# Designing a nanobody against a DUF6922 domain-containing protein

The target is a bacterial DUF6922 domain-containing protein: MRKLPYFLEKYFWDVDFPGIDKKTYSAFIIERILEFGDKKSIRWMMNSFNLDEIKEVIIASRILSKKSANFWQIIFKIERDNILCFRKPSLQKQKMIWKY

The starting nanobody, numbered sequentially along its chain: EVQLVESGGGLVQPGGSLRLSCTASGMIDSIIGMGWYRQAPGNQRELAATIYGESNTEYADSVKGRFTISRDKNTVYLQMNSLKPEDTAVYYCHLIKLRSSFSYPQYWGQGTQVTVSS

Predicted starting complex, target first:
């Protein structure tokens, strides 16, 4: 089982962190780091996952904030029309609220 | 502050090869991307290649299969093969740093001329 580095634990407050497998939960891990990650966590993400994998999370996420999606869209040069959370801002806000 | 030093440009015949290098100095502990942009006379600066982290690469369609970007710590390389006259441009080293949430200062080199002519 591939354990995540200990410095990521603070981003996974709502799950059993030791049970998170990098390969199985890749999209979930990427999404949390994109939204909440510090410099160390972002560096780890950049070295741990393929660029296509990271981009797909940005494109398909229903829960990234618009601010996070816009930031990463600029960094990775993703076409804004491809990003789901820009098309449905009310759905994205509803999903964030309902997760609690 | 980050300083970028480029080298490797020059004059080459069509079909030839060049290898560009760019070394970053200063505070480099939060580099999230390094790459190369190019600008031909009368044109806007455009992406040639970017590497995120140490191995996640992205290329402009016009250079895919001919150019290879790689990184070793604070130095980025661009291996340019099968060069064409349309590759003639000033090539600028580019660096993206993550300073804080939503703060990503960018740094540019002085540029190195690549000329592909018979």
């Amino acid at each position: 089982m591939r354990k995540l580095p200990y410095f990521l634990e603070k981003y996974f407050w709502d799950v059993d962190f030791p049970g998170i497998d990098k390969k199985t939960y890749s999209a979930f891990i990427i999404e949390r780091i994109l939204e909440f990650g510090d410099k160390k966590s972002i560096r780890w993400m950049m070295n741990s996952f393929n660029l296509d994998e990271i981009k797909e999370v940005i494109i398909a996420s229903r829960i990234l904030s618009k601010k996070s999606a816009n930031f990463w869209q600029i960094i990775f040069k993703i076409e804004r029309d491809n990003i789901l959370c820009f098309r449905k801002p009310s759905l994205q806000k509803q999903k964030m609220i309902w997760k609690y | 502050e980050v300083q970028l030093v480029e080298s490797g440009g020059g004059l080459v015949q069509p079909g030839g090869s060049l290898r560009l290098s760019c070394t970053a100095s200063g505070m480099i502990d939060s580099i999230i991307g390094m790459g190369w942009y190019r600008q031909a006379p009368g044109n806007q600066r455009e992406l040639a290649a970017t590497i995120y982290g140490e191995s996640n690469t992205e290329y402009a369609d016009s250079v895919k299969g001919r150019f290879t970007i790689s990184r070793d710590k604070n130095t980025v390389y661009l291996q340019m093969n099968s060069l064409k006259p349309e590759d003639t441009a000033v090539y600028y080293c580019h660096l993206i740093k993550l300073r804080s949430s939503f703060s990503y200062p960018q740094y540019w080199g002085q540029g190195t001329q690549v000329t592909v002519s018979s």

All structures here are computed, and every gain, loss or tie in binding is a prediction rather than a measurement.

1. What happens when the nanobody's serine 55, in CDR2, changes to isoleucine? The substitution is predicted to strengthen binding. Serine has no lasting contact with the target, whereas isoleucine rests against target Asn47, probably burying extra surface. This variant becomes the working design.

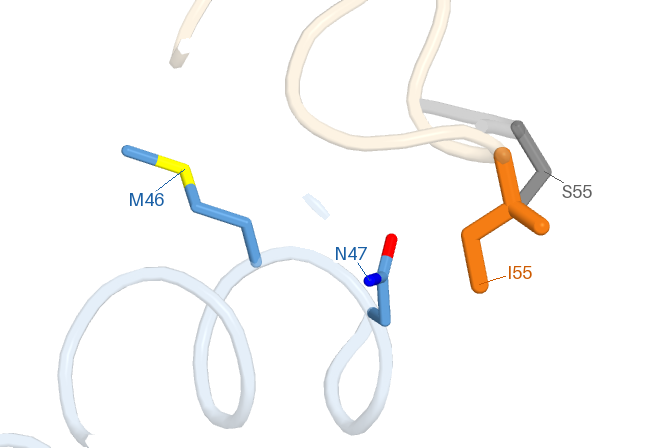
Serine 55 to isoleucine near target Met46 and Asn47, with the old side chain gray, the new one orange and target residues blue. Here and below, any dashes link polar atoms that lie close in one sampled model; only those that persist from model to model count as bonds in the text.

2. What about its neighbor, glutamate 54 to aspartate? Predicted binding is about the same. The shorter acid keeps a backbone hydrogen bond to target Asn47 and adds packing and another hydrogen bond there, while nanobody Leu98 loses target Ile42. The new contacts bring no net gain, so Glu54 stays.

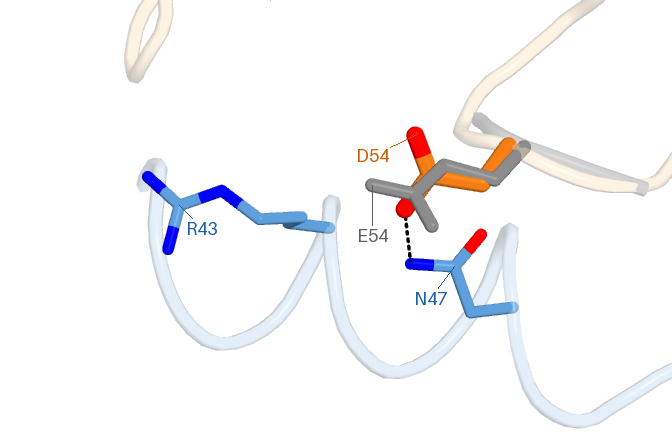
Glutamate 54 to aspartate, with target Arg43 and Asn47.

3. How does CDR1 respond to isoleucine 32 to leucine with glycine 33 to serine? The pair is predicted to be helpful, and both join the working design. Leucine keeps isoleucine's contact with target Ile75 and also reaches Met46, while position 33 has no steady contact either way. A better hydrophobic fit is plausible, though neither substitution can be credited alone.

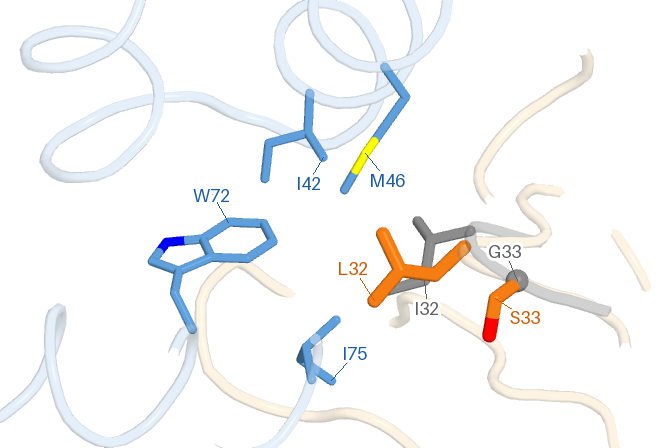
Isoleucine 32 to leucine and glycine 33 to serine, with target Ile42, Met46, Trp72 and Ile75.

4. What follows from aspartate 29 to glutamate in CDR1, together with glutamate 58 to arginine in CDR2? This variant is predicted to weaken binding and is dropped. Position 29 loses its salt bridge to target Lys39. At 58, a salt bridge to target Lys55 gives way to two nearby positive charges, which arginine's new contacts with target Phe76 and Lys77 apparently cannot offset.

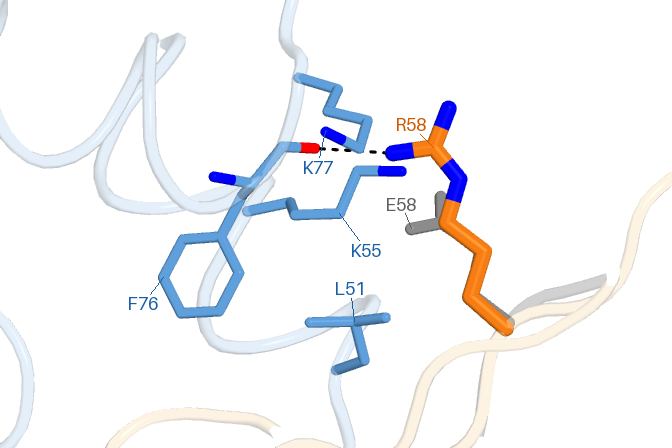
Glutamate 58 to arginine, with target Leu51, Lys55, Phe76 and Lys77.

5. And proline 105 to alanine, in CDR3? It is predicted to stabilize the complex greatly, and the working design takes it up. Neither residue holds a contact with the target, so direct contacts do not explain this. Removing proline's rigid ring may let the loop settle differently: nanobody Phe102 gains target Glu35, and Leu98 trades target Ile42 for Phe71.

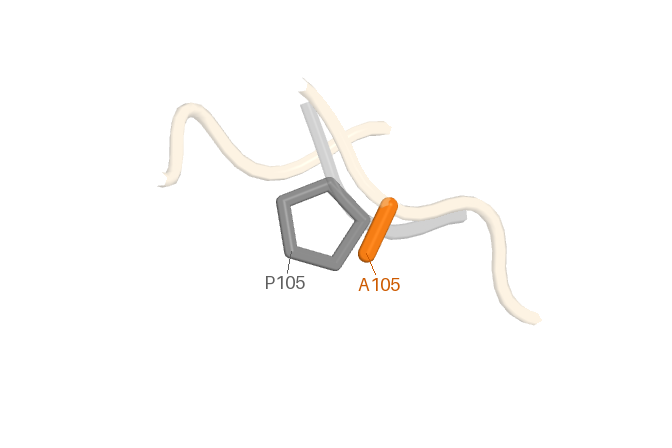
Proline 105 to alanine, with no target residue near enough to draw.

6. What comes of glycine 53 to asparagine in CDR2, plus phenylalanine 102 to leucine in CDR3? Together they are predicted to be very harmful, and neither is kept. Glycine only grazes the target; asparagine hydrogen-bonds to target Arg43 and Asn47 and touches Met46, but nanobody Glu54 loses its hold on Asn47. Leucine retains target Lys67, Ser68 and Phe71 but gives up Glu35. Crowding at 53, the missing ring at 102, or both could be responsible.

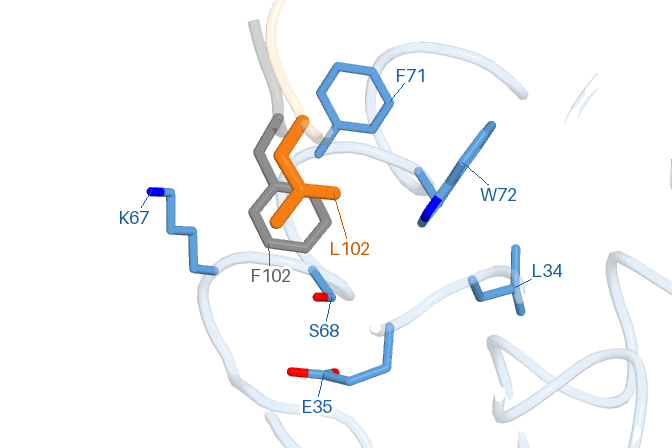
Phenylalanine 102 to leucine, with target Glu35, Lys67, Ser68 and Phe71.

7. What does serine 30 to glycine do in CDR1? It is predicted to be harmless, though no improvement, so serine remains. Serine leans on target Lys39 and glycine scarcely reaches it, suggesting that this contact is worth little or is offset by small shifts elsewhere.

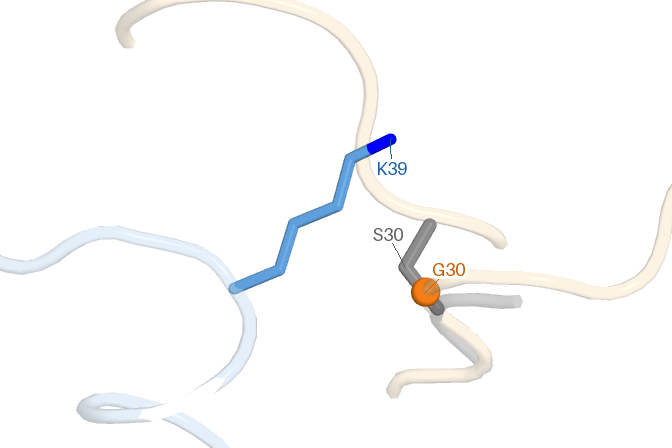
Serine 30 to glycine, with target Lys39.

8. How do two aromatics fare, leucine 32 to tryptophan and, in CDR3, leucine 98 to phenylalanine? They are predicted to destabilize the complex severely, and both leucines stay. Tryptophan adds target Ile42 and Trp72 to Met46 and Ile75, while phenylalanine keeps target Lys39 but loses Phe71. Two large rings may overfill this hydrophobic patch, although their effects cannot be separated.

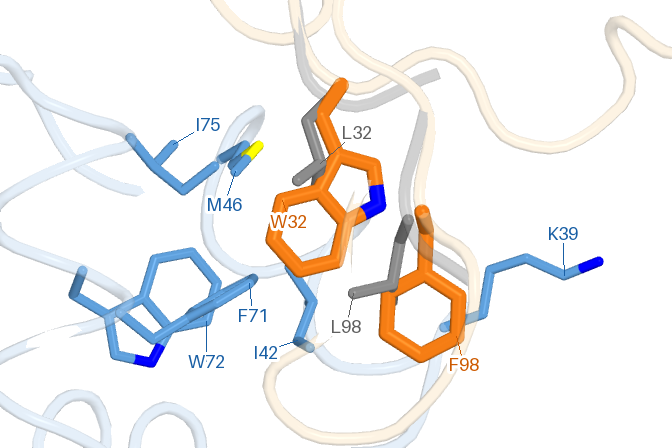
Leucine 32 to tryptophan and leucine 98 to phenylalanine, with target Lys39, Ile42, Met46, Phe71, Trp72 and Ile75.

9. What if aspartate 29 changes to leucine and glycine 53 to methionine? Binding is predicted to weaken sharply, and the variant is set aside. Leucine cannot form the salt bridge to target Lys39. Methionine lies against target Ile42, Arg43 and Met46, but nanobody Leu32 loses Met46 and Glu54 again loses Asn47. A side chain at 53 may displace its neighbors, though the lost charge could matter too.

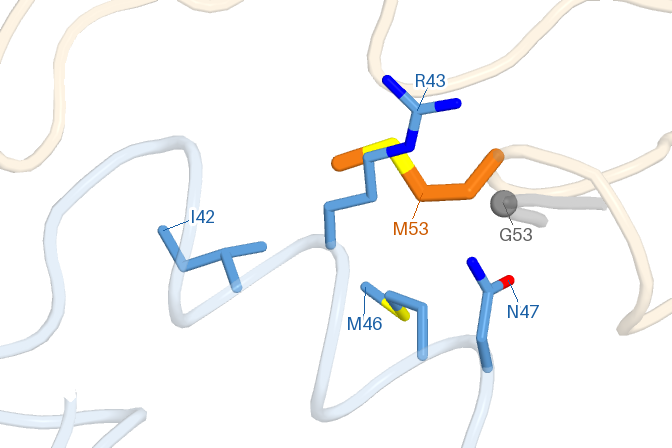
Glycine 53 to methionine, with target Ile42, Arg43, Met46 and Asn47.

10. Next, what about tyrosine 52 to serine, in CDR2? This is predicted to be harmful, so tyrosine is retained. It sits against target Leu51 and Phe76 and hydrogen-bonds to Lys77. Serine also has a hydroxyl, but seems too short for either job, only brushing target Met46 and Phe76.

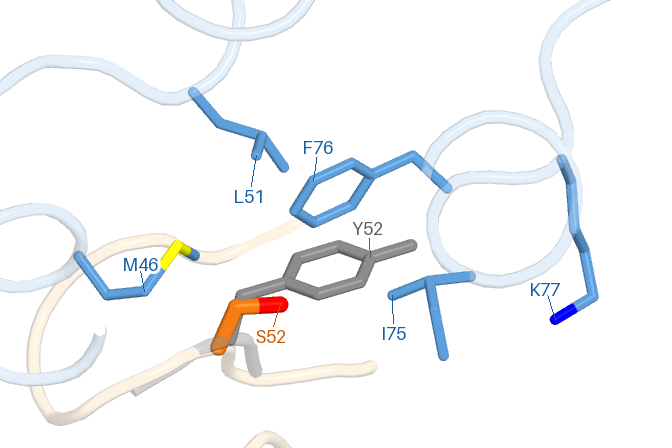
Tyrosine 52 to serine, with target Leu51, Phe76 and Lys77.

11. What is the effect of glutamine 106 to glutamate, in CDR3? The complex is predicted to be about equally stable, and Gln106 stays. Neither side chain engages the target, so the added charge presumably has no partner.

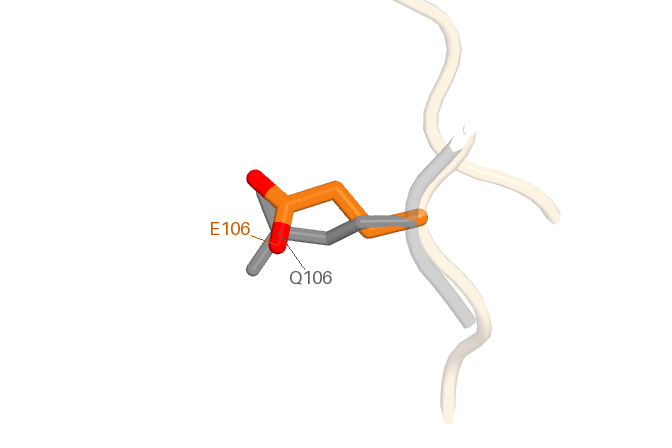
Glutamine 106 to glutamate, with no target residue within drawing range.

12. How does phenylalanine 102 to threonine turn out? It is predicted to weaken binding and is not adopted. The ring spans target Glu35, Lys67, Ser68 and Phe71, whereas threonine reaches only Lys67. The smaller side chain probably leaves too much surface uncovered.

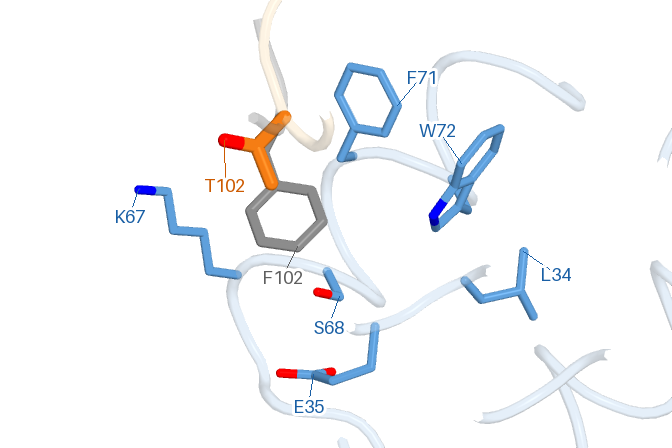
Phenylalanine 102 to threonine, with target Glu35, Lys67, Ser68 and Phe71.

13. And at the same position, phenylalanine 102 to aspartate? This too is predicted to be harmful, leaving Phe102 in place. Aspartate forms a salt bridge with target Lys67 but abandons the ring's other partners. Broad packing appears to be worth more here than a charge pair.

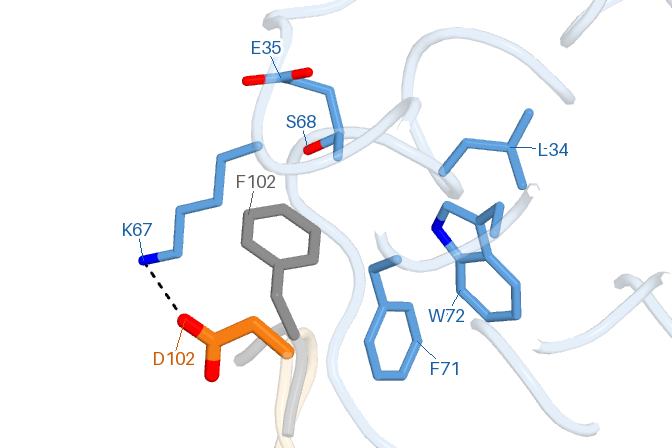
Phenylalanine 102 to aspartate, with target Glu35, Lys67, Ser68 and Phe71.

14. What happens with leucine 32 to lysine? The substitution is predicted to destabilize the complex greatly, and is discarded. No reliable bound arrangement emerges, so lysine's contacts cannot be described. Leucine nestles against target Met46 and Ile75, and burying a charge among such nonpolar groups is likely to be costly.

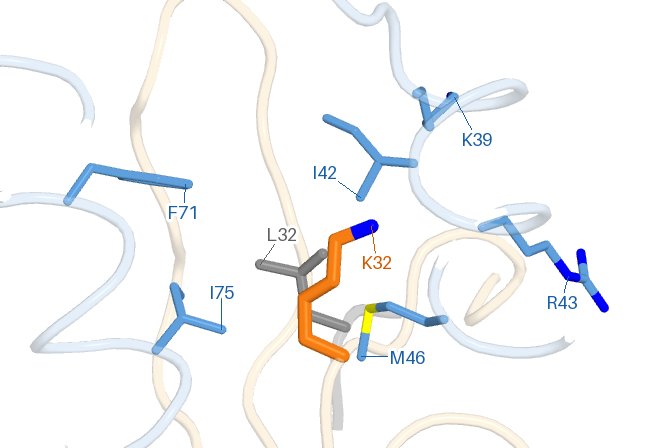
Leucine 32 to lysine, with target Lys39, Ile42, Arg43, Met46, Phe71 and Ile75.

15. What about asparagine 56 to lysine, in CDR2? Much weaker binding is predicted, so Asn56 stays. Asparagine hydrogen-bonds to the target backbone at Met46, Phe49 and Leu51, and fits against Asn50 and Leu51. Lysine keeps only the bond to Phe49. A compact amide can both donate and accept hydrogen bonds, which probably suits this backbone better than a long side chain that only donates.

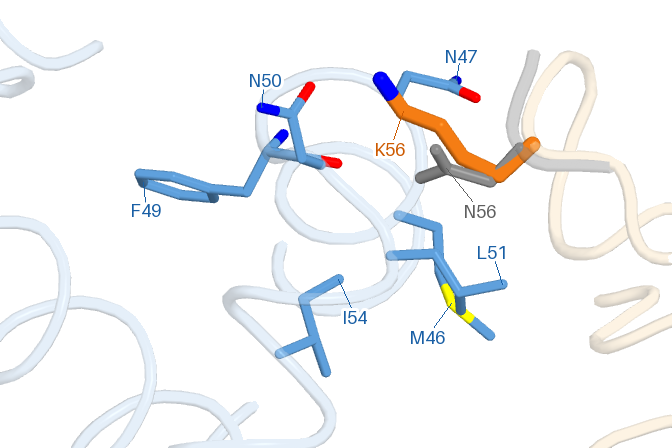
Asparagine 56 to lysine, with target Met46, Phe49, Asn50 and Leu51.

16. Where does tyrosine 104 to methionine, in CDR3, lead? It is predicted to be harmless but no better, and tyrosine is kept. Methionine loses target Ile74 yet still covers Phe71 and Ile75, suggesting that nonpolar bulk matters more here than the ring or its hydroxyl.

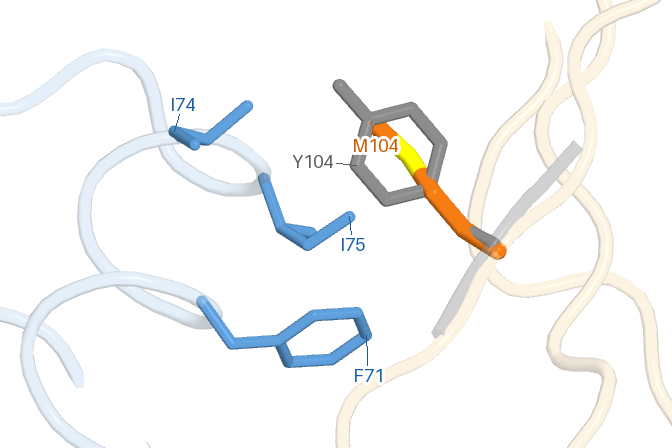
Tyrosine 104 to methionine, with target Phe71, Ile74 and Ile75.

17. What results from threonine 57 to isoleucine with glutamate 58 to tyrosine, both in CDR2? The pair is predicted to destabilize the complex and is not carried forward. Position 57 merely skims target Leu51 before and after. Tyrosine loses glutamate's salt bridge to target Lys55 and most of its contact with Leu51. The missing acid is a likely cause, as with arginine earlier, but neither variant isolates it.

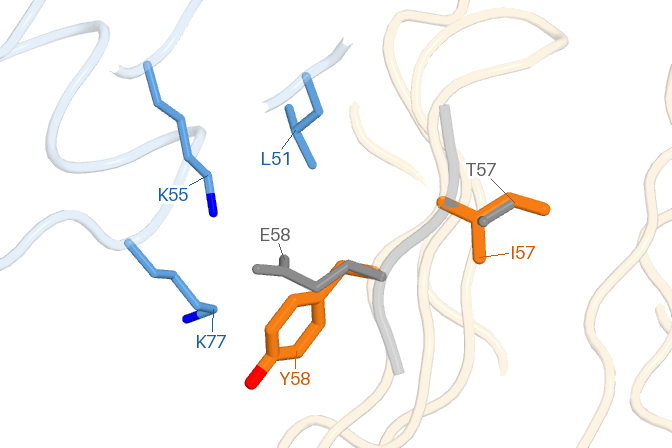
Glutamate 58 to tyrosine and threonine 57 to isoleucine, with target Leu51, Lys55 and Lys77.

The best design overall combines serine 55 to isoleucine, isoleucine 32 to leucine, glycine 33 to serine and proline 105 to alanine. It is predicted to bind far more strongly than the starting nanobody, with a confidently modelled interface.

Its sequence is: EVQLVESGGGLVQPGGSLRLSCTASGMIDSILSMGWYRQAPGNQRELAATIYGEINTEYADSVKGRFTISRDKNTVYLQMNSLKPEDTAVYYCHLIKLRSSFSYAQYWGQGTQVTVSS

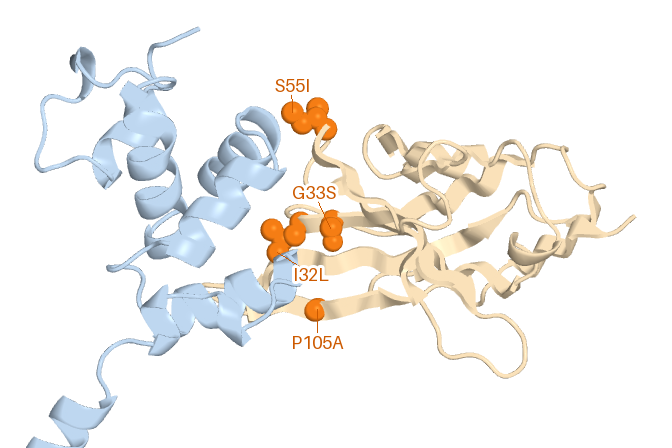
The final complex, with the target pale blue, the nanobody pale orange and side chains that differ from the start as orange spheres.

What, then, does this target want from a binder? The predictions favor nonpolar side chains against its helices: leucine at 32 on target Met46 and Ile75, leucine at 98 and tyrosine or methionine at 104 on target Phe71, and the broad ring of Phe102 across target Glu35, Lys67, Ser68 and Phe71. In CDR2 they favor Tyr52 on target Leu51, Phe76 and Lys77, Ile55 on target Asn47, and Asn56 bonded to the target backbone. Alanine is strongly preferred to proline at 105, apparently through an indirect effect.

Less certainly, since these positions changed only in pairs, they favor glycine at 53, and Asp29 and Glu58 facing target Lys39 and Lys55. They argue against lysine at 32 or 56, small polar residues at 52 or 102, and large rings at 32 and 98 together, and they give no reason to seek extra contacts at the expense of those already made.